# Designing a minibinder for a SUN domain-containing protein 2-like target

The target is SUN domain-containing protein 2-like from Neopterygii, possibly just one domain of it: MHPGKCWAFSGSQGFLTIALSLPVRVTHVTLEHIPKSLSPTGRIDSAPREFAVYGLSGFDEQEEGKFLGRFTYNSDGEPIQTFELPDSVKDVYRAVQLRVLSNWGNPEYSCVYRFRVHGQPLPH

The starting design is an 89-residue minibinder: QKFIEFEAYYDPDDKLVIGLKINDNEYTIIIDKKGEVTAYDKDGTKAKLIEKKIYSKDKKSFDFEFESGSKLEVTIEKNSNKISLKLFQ

Predicted starting complex, target first:
């Protein structure tokens, strides 16, 4: 992982959507940022702070999506953090959207180095 | 228990790497900074590009066929930060 090689969003808010052709029951998401030890300033101000995960049907470019959970990426935690969605999230979705809502203090941009979705395909 | 994982990250050469795991199958999709797409199976064998569709300067689609016979359509929509993967088996 190389500092600055990320999805950069202007400001503190942005989004990323990944769509699949098959329905998935999302169980976890993983977010990664560089560790403080690799940051030139020793800080990770560009890291996401609060983010939300939405499930989408994938059929409508303008759909609002279904809220699946909101989480905080801990700037004092491990670089790679995995977040479990509530058990009440039982529906399947063909697309998943990450929405970054705030960052850890960078006034100009936010950075996502890796976004991973974990789930189960619809049972036979 | 069946499972699916997909992930996206940038490599040091500004290429977007997308990993897709569905049970025992694994695919790697690489999108360069010009928007050109290549795909690989878990053994590193490069998929054959069957068709490239250009809908606009911001939306492109790539159809791949793997050595196994599986097919993958990758669609990239830059303005909406959206990547779509359609796998056929």

The site centres on two stretches of the target, F15 to L22 and Y113 to P121, with the region around W7 at one end. The binder's strand 1 makes backbone hydrogen bonds to target F115, V117 and G119, while its strand 8 pairs with target T17, A19 and S21. Every structure and outcome here is computed, and nothing comes from a binding measurement.

Each mutant is built on the current lead, initially the starting design, and compared with it. Substitutions are always in the binder.

1. What happens with I to L at position 4 and E to M at position 5? Result: the pair is predicted to be harmless, and the lead stays. Strand 1 seems to slide along its partner. L4 leaves the patch around target V24 for R116 and H118, while M5 gives up a hydrogen bond to target H118 and takes over contact with V24.

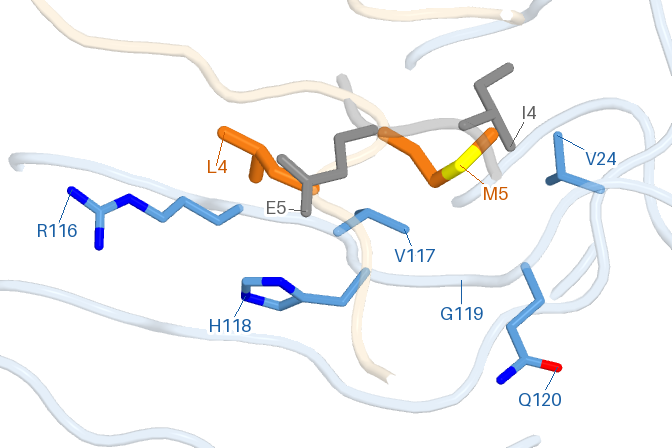
Substitutions at positions 4 and 5 near target V24, R116 and H118, with the old binder overlaid on the new pose, old side chains gray, new ones orange and target residues blue. Here and below, any dashes link polar atoms that lie close in one sampled model; some don't hold up in repeat predictions, and the text doesn't count them.

2. What about E to D at position 7, L to W at 85 and L to F at 87? Result: the modelled interaction gets weaker. D7 keeps both salt bridges, to target R114 and R116. However, W85 lacks the leucine's contact with target L20, and binder F6 loses several hydrophobic partners, so poorer packing may be responsible.

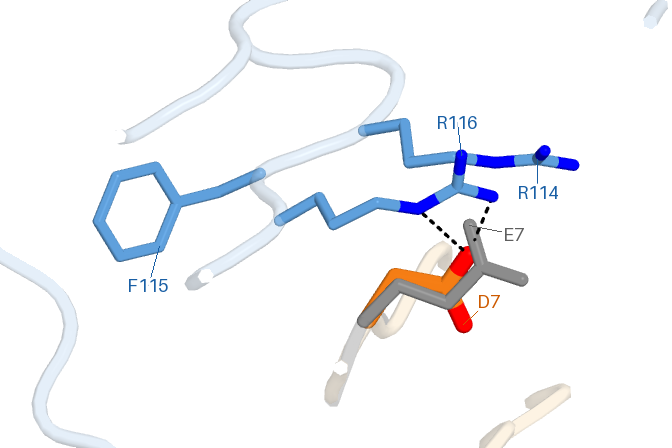
E to D at position 7, with target R114 and R116.

3. How do F to A at position 3, F to L at 6 and L to I at 87 fare? Result: the modelled interaction gets much weaker. Positions 3 and 87 change little in their contacts. The smaller L6 still reaches target I18 and L20 but stops packing against V96 and V117, perhaps leaving this hydrophobic pocket underfilled.

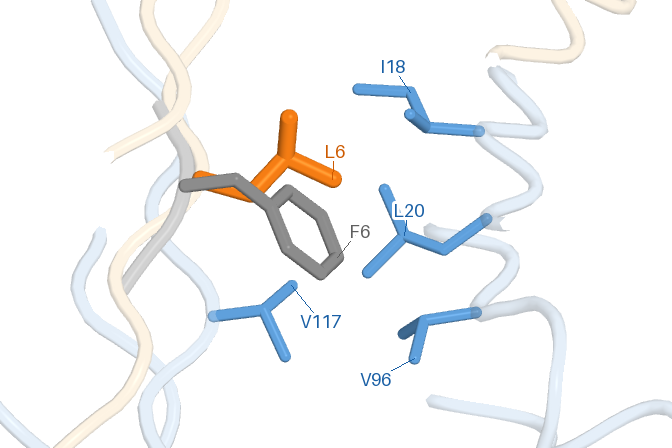
F to L at position 6, with target I18, L20, V96 and V117.

4. What comes of I to V at position 4, N to L at 81 and L to A at 85? Result: these are predicted to be very harmful. V4 and A85 both lose touch with target L20. L81 finds target W7 and F9 but drops hydrogen bonds to F15 and T17. Any of these losses could matter.

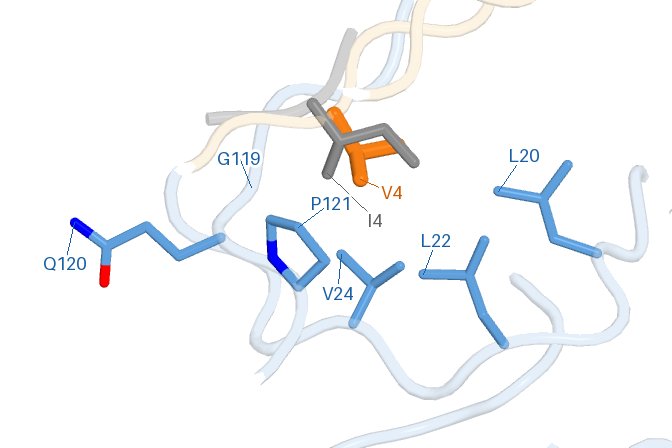
I to V at position 4, with target L20, L22, V24 and P121.

5. What if F goes to Y at position 3 and Y to F at 10? Result: the modelled interaction gets stronger, and this mutant becomes the current lead. Residue 3 still only grazes the target, and residue 10 still rests against target K5, C6 and W7. The contacts don't explain the gain.

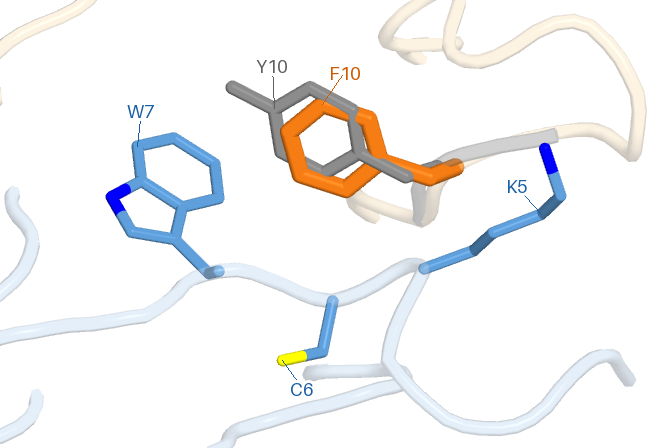
Y to F at position 10, with target K5, C6 and W7.

6. And F to M at position 6 with L to Q at 20? Result: the prediction is a much weaker interaction, in a shifted pose. Flexible M6 keeps most of the ring's partners but misses target V96. Binder Q20 gains a hydrogen bond to target S21, yet places a polar group by target L20, which may be costly.

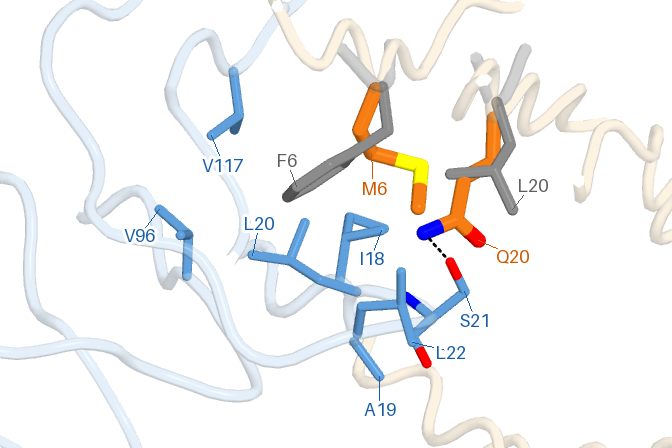
Substitutions at positions 6 and 20, with target I18, L20, S21 and V96.

7. What follows from F to Y at position 10 and D to T at 14? Result: the modelled interaction is about as strong, so the lead stands. Y10 trades its packing for a backbone hydrogen bond to target C6, and T14 loses the salt bridge to target K5. The pose is different, making either substitution hard to judge.

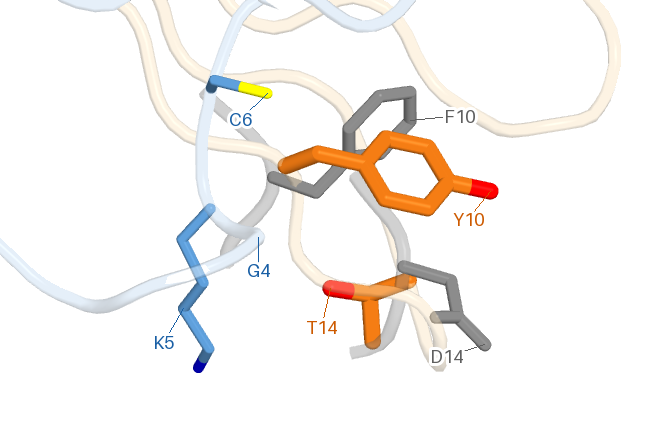
Substitutions at positions 10 and 14 near target K5 and C6, with the old binder overlaid on the new pose.

8. How about E to Y at position 7 and L to F at 85? Result: together they are predicted to be harmful. Y7 lies against target R114 and R116 but, being uncharged, cannot form salt bridges with them. F85 contacts target I18 instead of L20. Both lost charge pairing and altered packing are plausible causes.

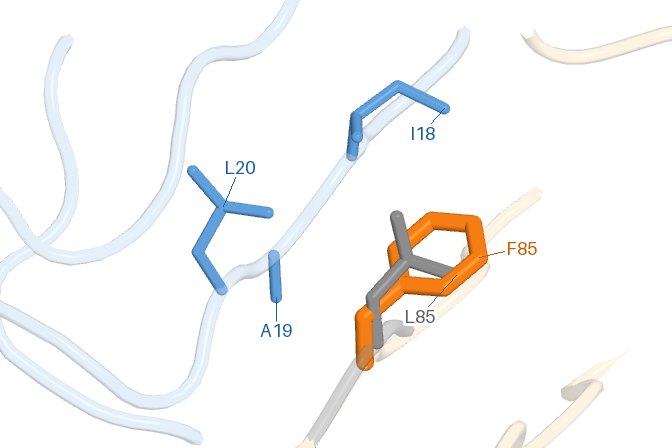
L to F at position 85, with target I18, A19 and L20.

9. What do S to R at position 84 and L to F at 85 do? Result: the modelled interaction gets far weaker. In the lead, S84 brushes target A19 and L85 pairs with the target's backbone. The mutant has no reliable predicted placement, so its contacts can't tell us why.

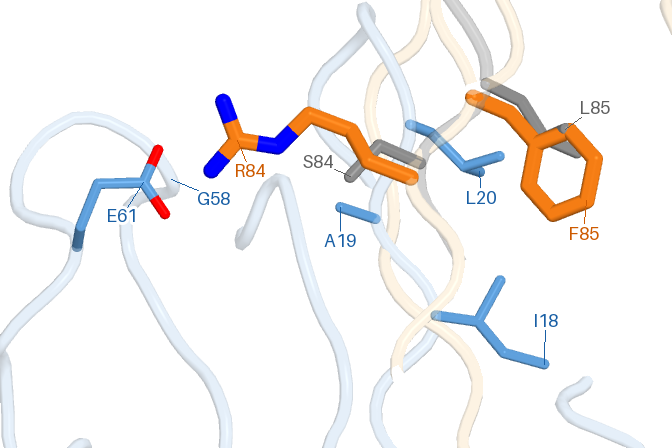
Substitutions at positions 84 and 85 near target I18, A19 and L20, with the mutant overlaid on the earlier design's pose.

10. What is the effect of A to L at position 8 and P to K at 12? Result: the pair is predicted to be helpful and joins the current lead. L8 keeps its backbone bond to target F115 and adds packing against L16, plausibly filling space that alanine leaves empty. In the loop, K12 stays against target H2 but loses a backbone bond to K5.

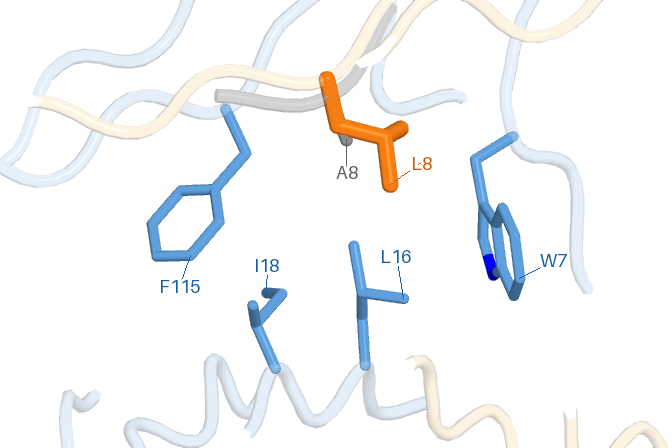
A to L at position 8, with target W7, L16 and F115.

11. What about F to Y at position 10 and K to P at 12? Result: the modelled interaction weakens sharply. Y10 no longer reaches target W7, and P12 leaves target H2, only skimming K5. L8 is still present, so the lead's predicted advantage seems to depend on position 10, position 12 or both.

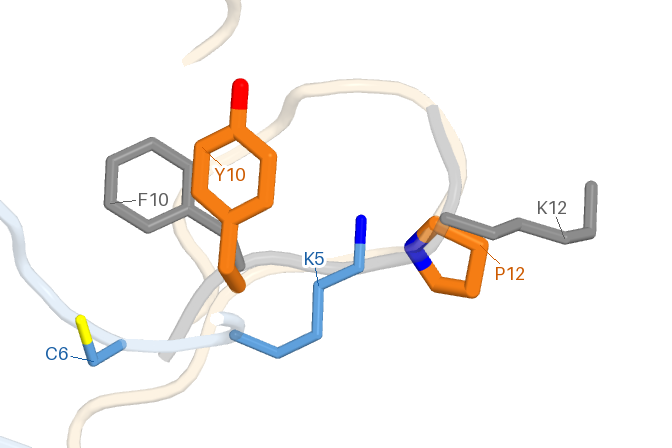
Substitutions at positions 10 and 12 near target K5 and C6, with the old binder overlaid on the new pose.

12. How does I to L at position 4 fare with F to Y at 10? Result: this combination is predicted to be very harmful. L4 gains target L20 but loses packing on G119, Q120 and P121. Y10 keeps the same partners as phenylalanine. These modest changes hardly account for so large a drop.

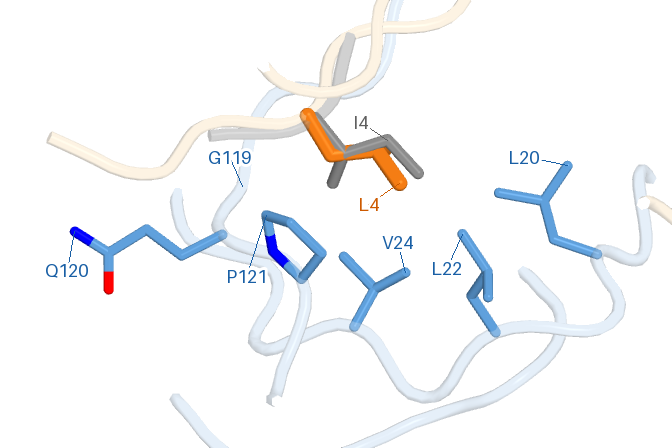
I to L at position 4, with target L20, V24 and P121.

13. What about K to N at position 2, I to L at 4 and K to E at 52? Result: the modelled interaction gets stronger, and all three carry forward. L4 nestles among target L22, V24 and P121, while N2 makes only glancing contact and E52 nothing steady. Binder E5 swaps target H118 for a salt bridge with R116, and binder L8 moves from target L16 to W7. No single substitution can claim the gain, but L4 appearing here too casts suspicion on Y10 in mutant 12.

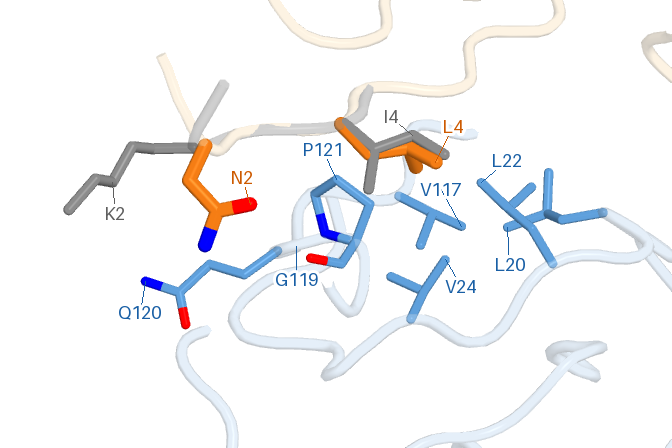
Substitutions at positions 2 and 4, with target L22, V24 and P121.

14. What happens with E to D at position 7 and L to N at 8? Result: a much weaker interaction is predicted. The shorter D7 holds target R114 but not R116. Polar N8 hydrogen-bonds to target V112 and Y113 instead of F115, and binder L4 switches from target G119 to V117. Strand 1 appears to have slipped by two residues.

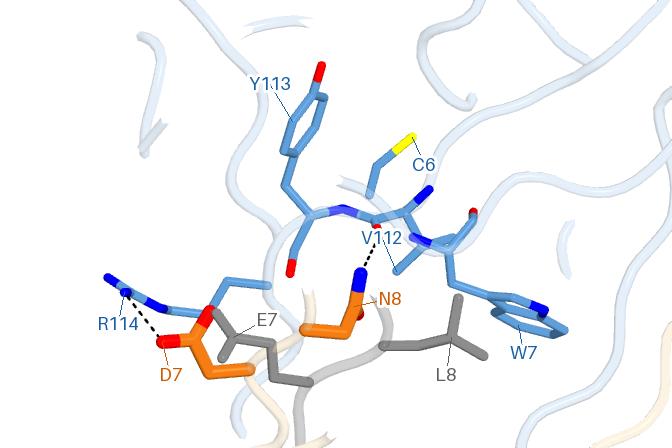
Substitutions at positions 7 and 8 near target W7, Y113 and R114, with the old binder overlaid on the new pose.

15. And D to N at position 14 with K to R at 82? Result: they are predicted to be harmless, and the lead is unchanged. N14 stays against target K5 and R82 against target T17, adding hydrogen bonds to the backbones of K5 and G58 respectively. Such bonds may merely replace bonds to water.

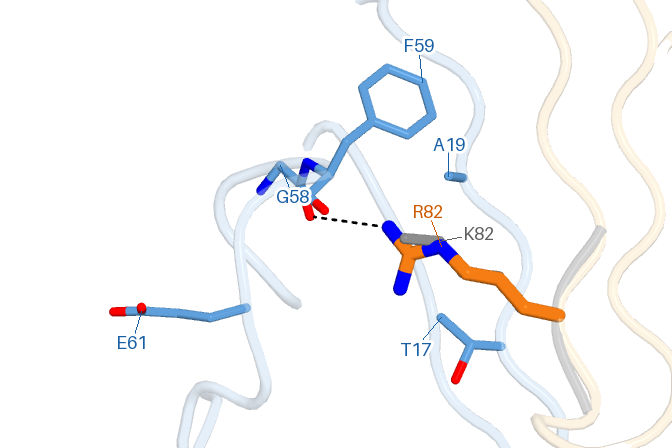
K to R at position 82, with target T17 and G58.

16. What comes of F to Y at position 10 and K to A at 12? Result: the modelled interaction gets much weaker, and the pose moves. Y10 keeps only target C6, losing K5 and W7, and A12 lacks the backbone hydrogen bond to target H2. This end of the interface may be less firmly anchored.

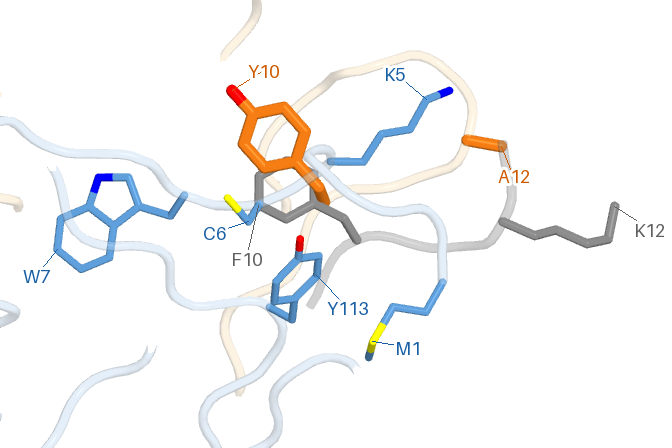
Substitutions at positions 10 and 12, with target K5, C6 and W7.

17. How do L to Q at position 4, D to L at 14 and I to V at 76 fare? Result: the set is predicted to be very harmful. In a shifted pose, Q4 has no steady contact, suggesting that a polar amide suits the patch at target L22 and V24 poorly. L14 also leaves target K5, while position 76 remains without a lasting partner.

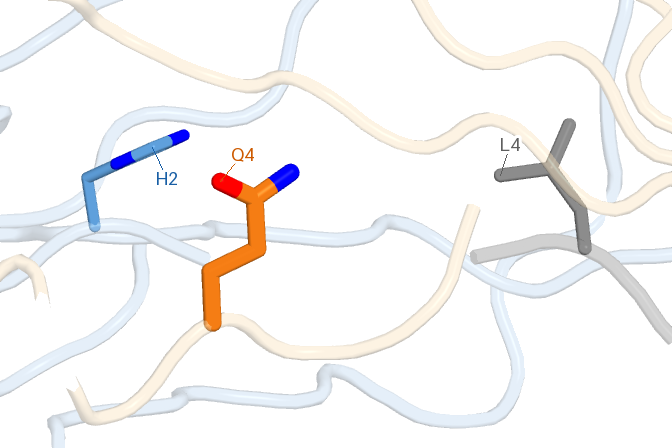
L to Q at position 4 with target H2, the old binder overlaid on the new pose.

18. What about F to L at position 6, K to Q at 12 and D to R at 14? Result: the modelled interaction gets far weaker. Strand 1 slips, with L6 pairing with target F115 instead of V117. Q12 and R14 lose their holds on target H2 and K5, and R14 may be repelled by that lysine.

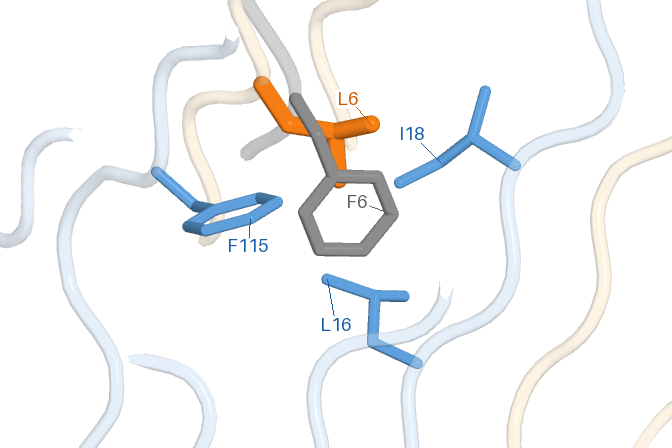
F to L at position 6 near target L16, I18 and F115, with the old binder overlaid on the new pose.

The best design overall is mutant 13, which combines the substitutions of mutants 5, 10 and 13. Its interface is confidently modelled, and its predicted interaction is far stronger than the starting design's.

Its sequence is: QNYLEFELYFDKDDKLVIGLKINDNEYTIIIDKKGEVTAYDKDGTKAKLIEEKIYSKDKKSFDFEFESGSKLEVTIEKNSNKISLKLFQ

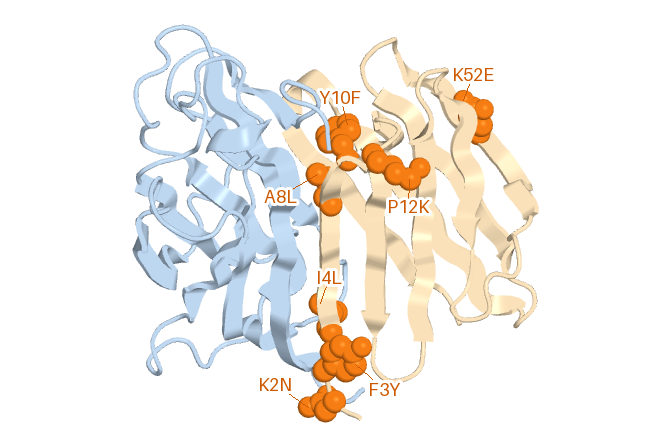
The final complex, with the target pale blue, the binder pale orange and side chains that differ from the start as orange spheres.

So what does this target want? The predictions favor two binder strands paired with its backbone: positions 4, 6 and 8 with target G119, V117 and F115, and positions 81, 83 and 85 with target T17, A19 and S21. Along strand 1, they favor leucine or isoleucine at 4 by target V24, phenylalanine at 6 against target I18 and L20, and leucine at 8 and phenylalanine at 10 beside target W7. Glutamates at 5 and 7 complement target R114 and R116. The best design also has lysine at 12, asparagine at 81 and leucine at 85, while positions 14 and 82 accept conservative changes.

The predictions disfavor polar residues at 4 or 8, losing the ring at 6, shortening or neutralizing E7, and aromatics or alanine at 85. Tyrosine at 10 usually accompanies a large predicted loss. Since every mutant combines substitutions, these preferences are inferences from recurring patterns and contacts.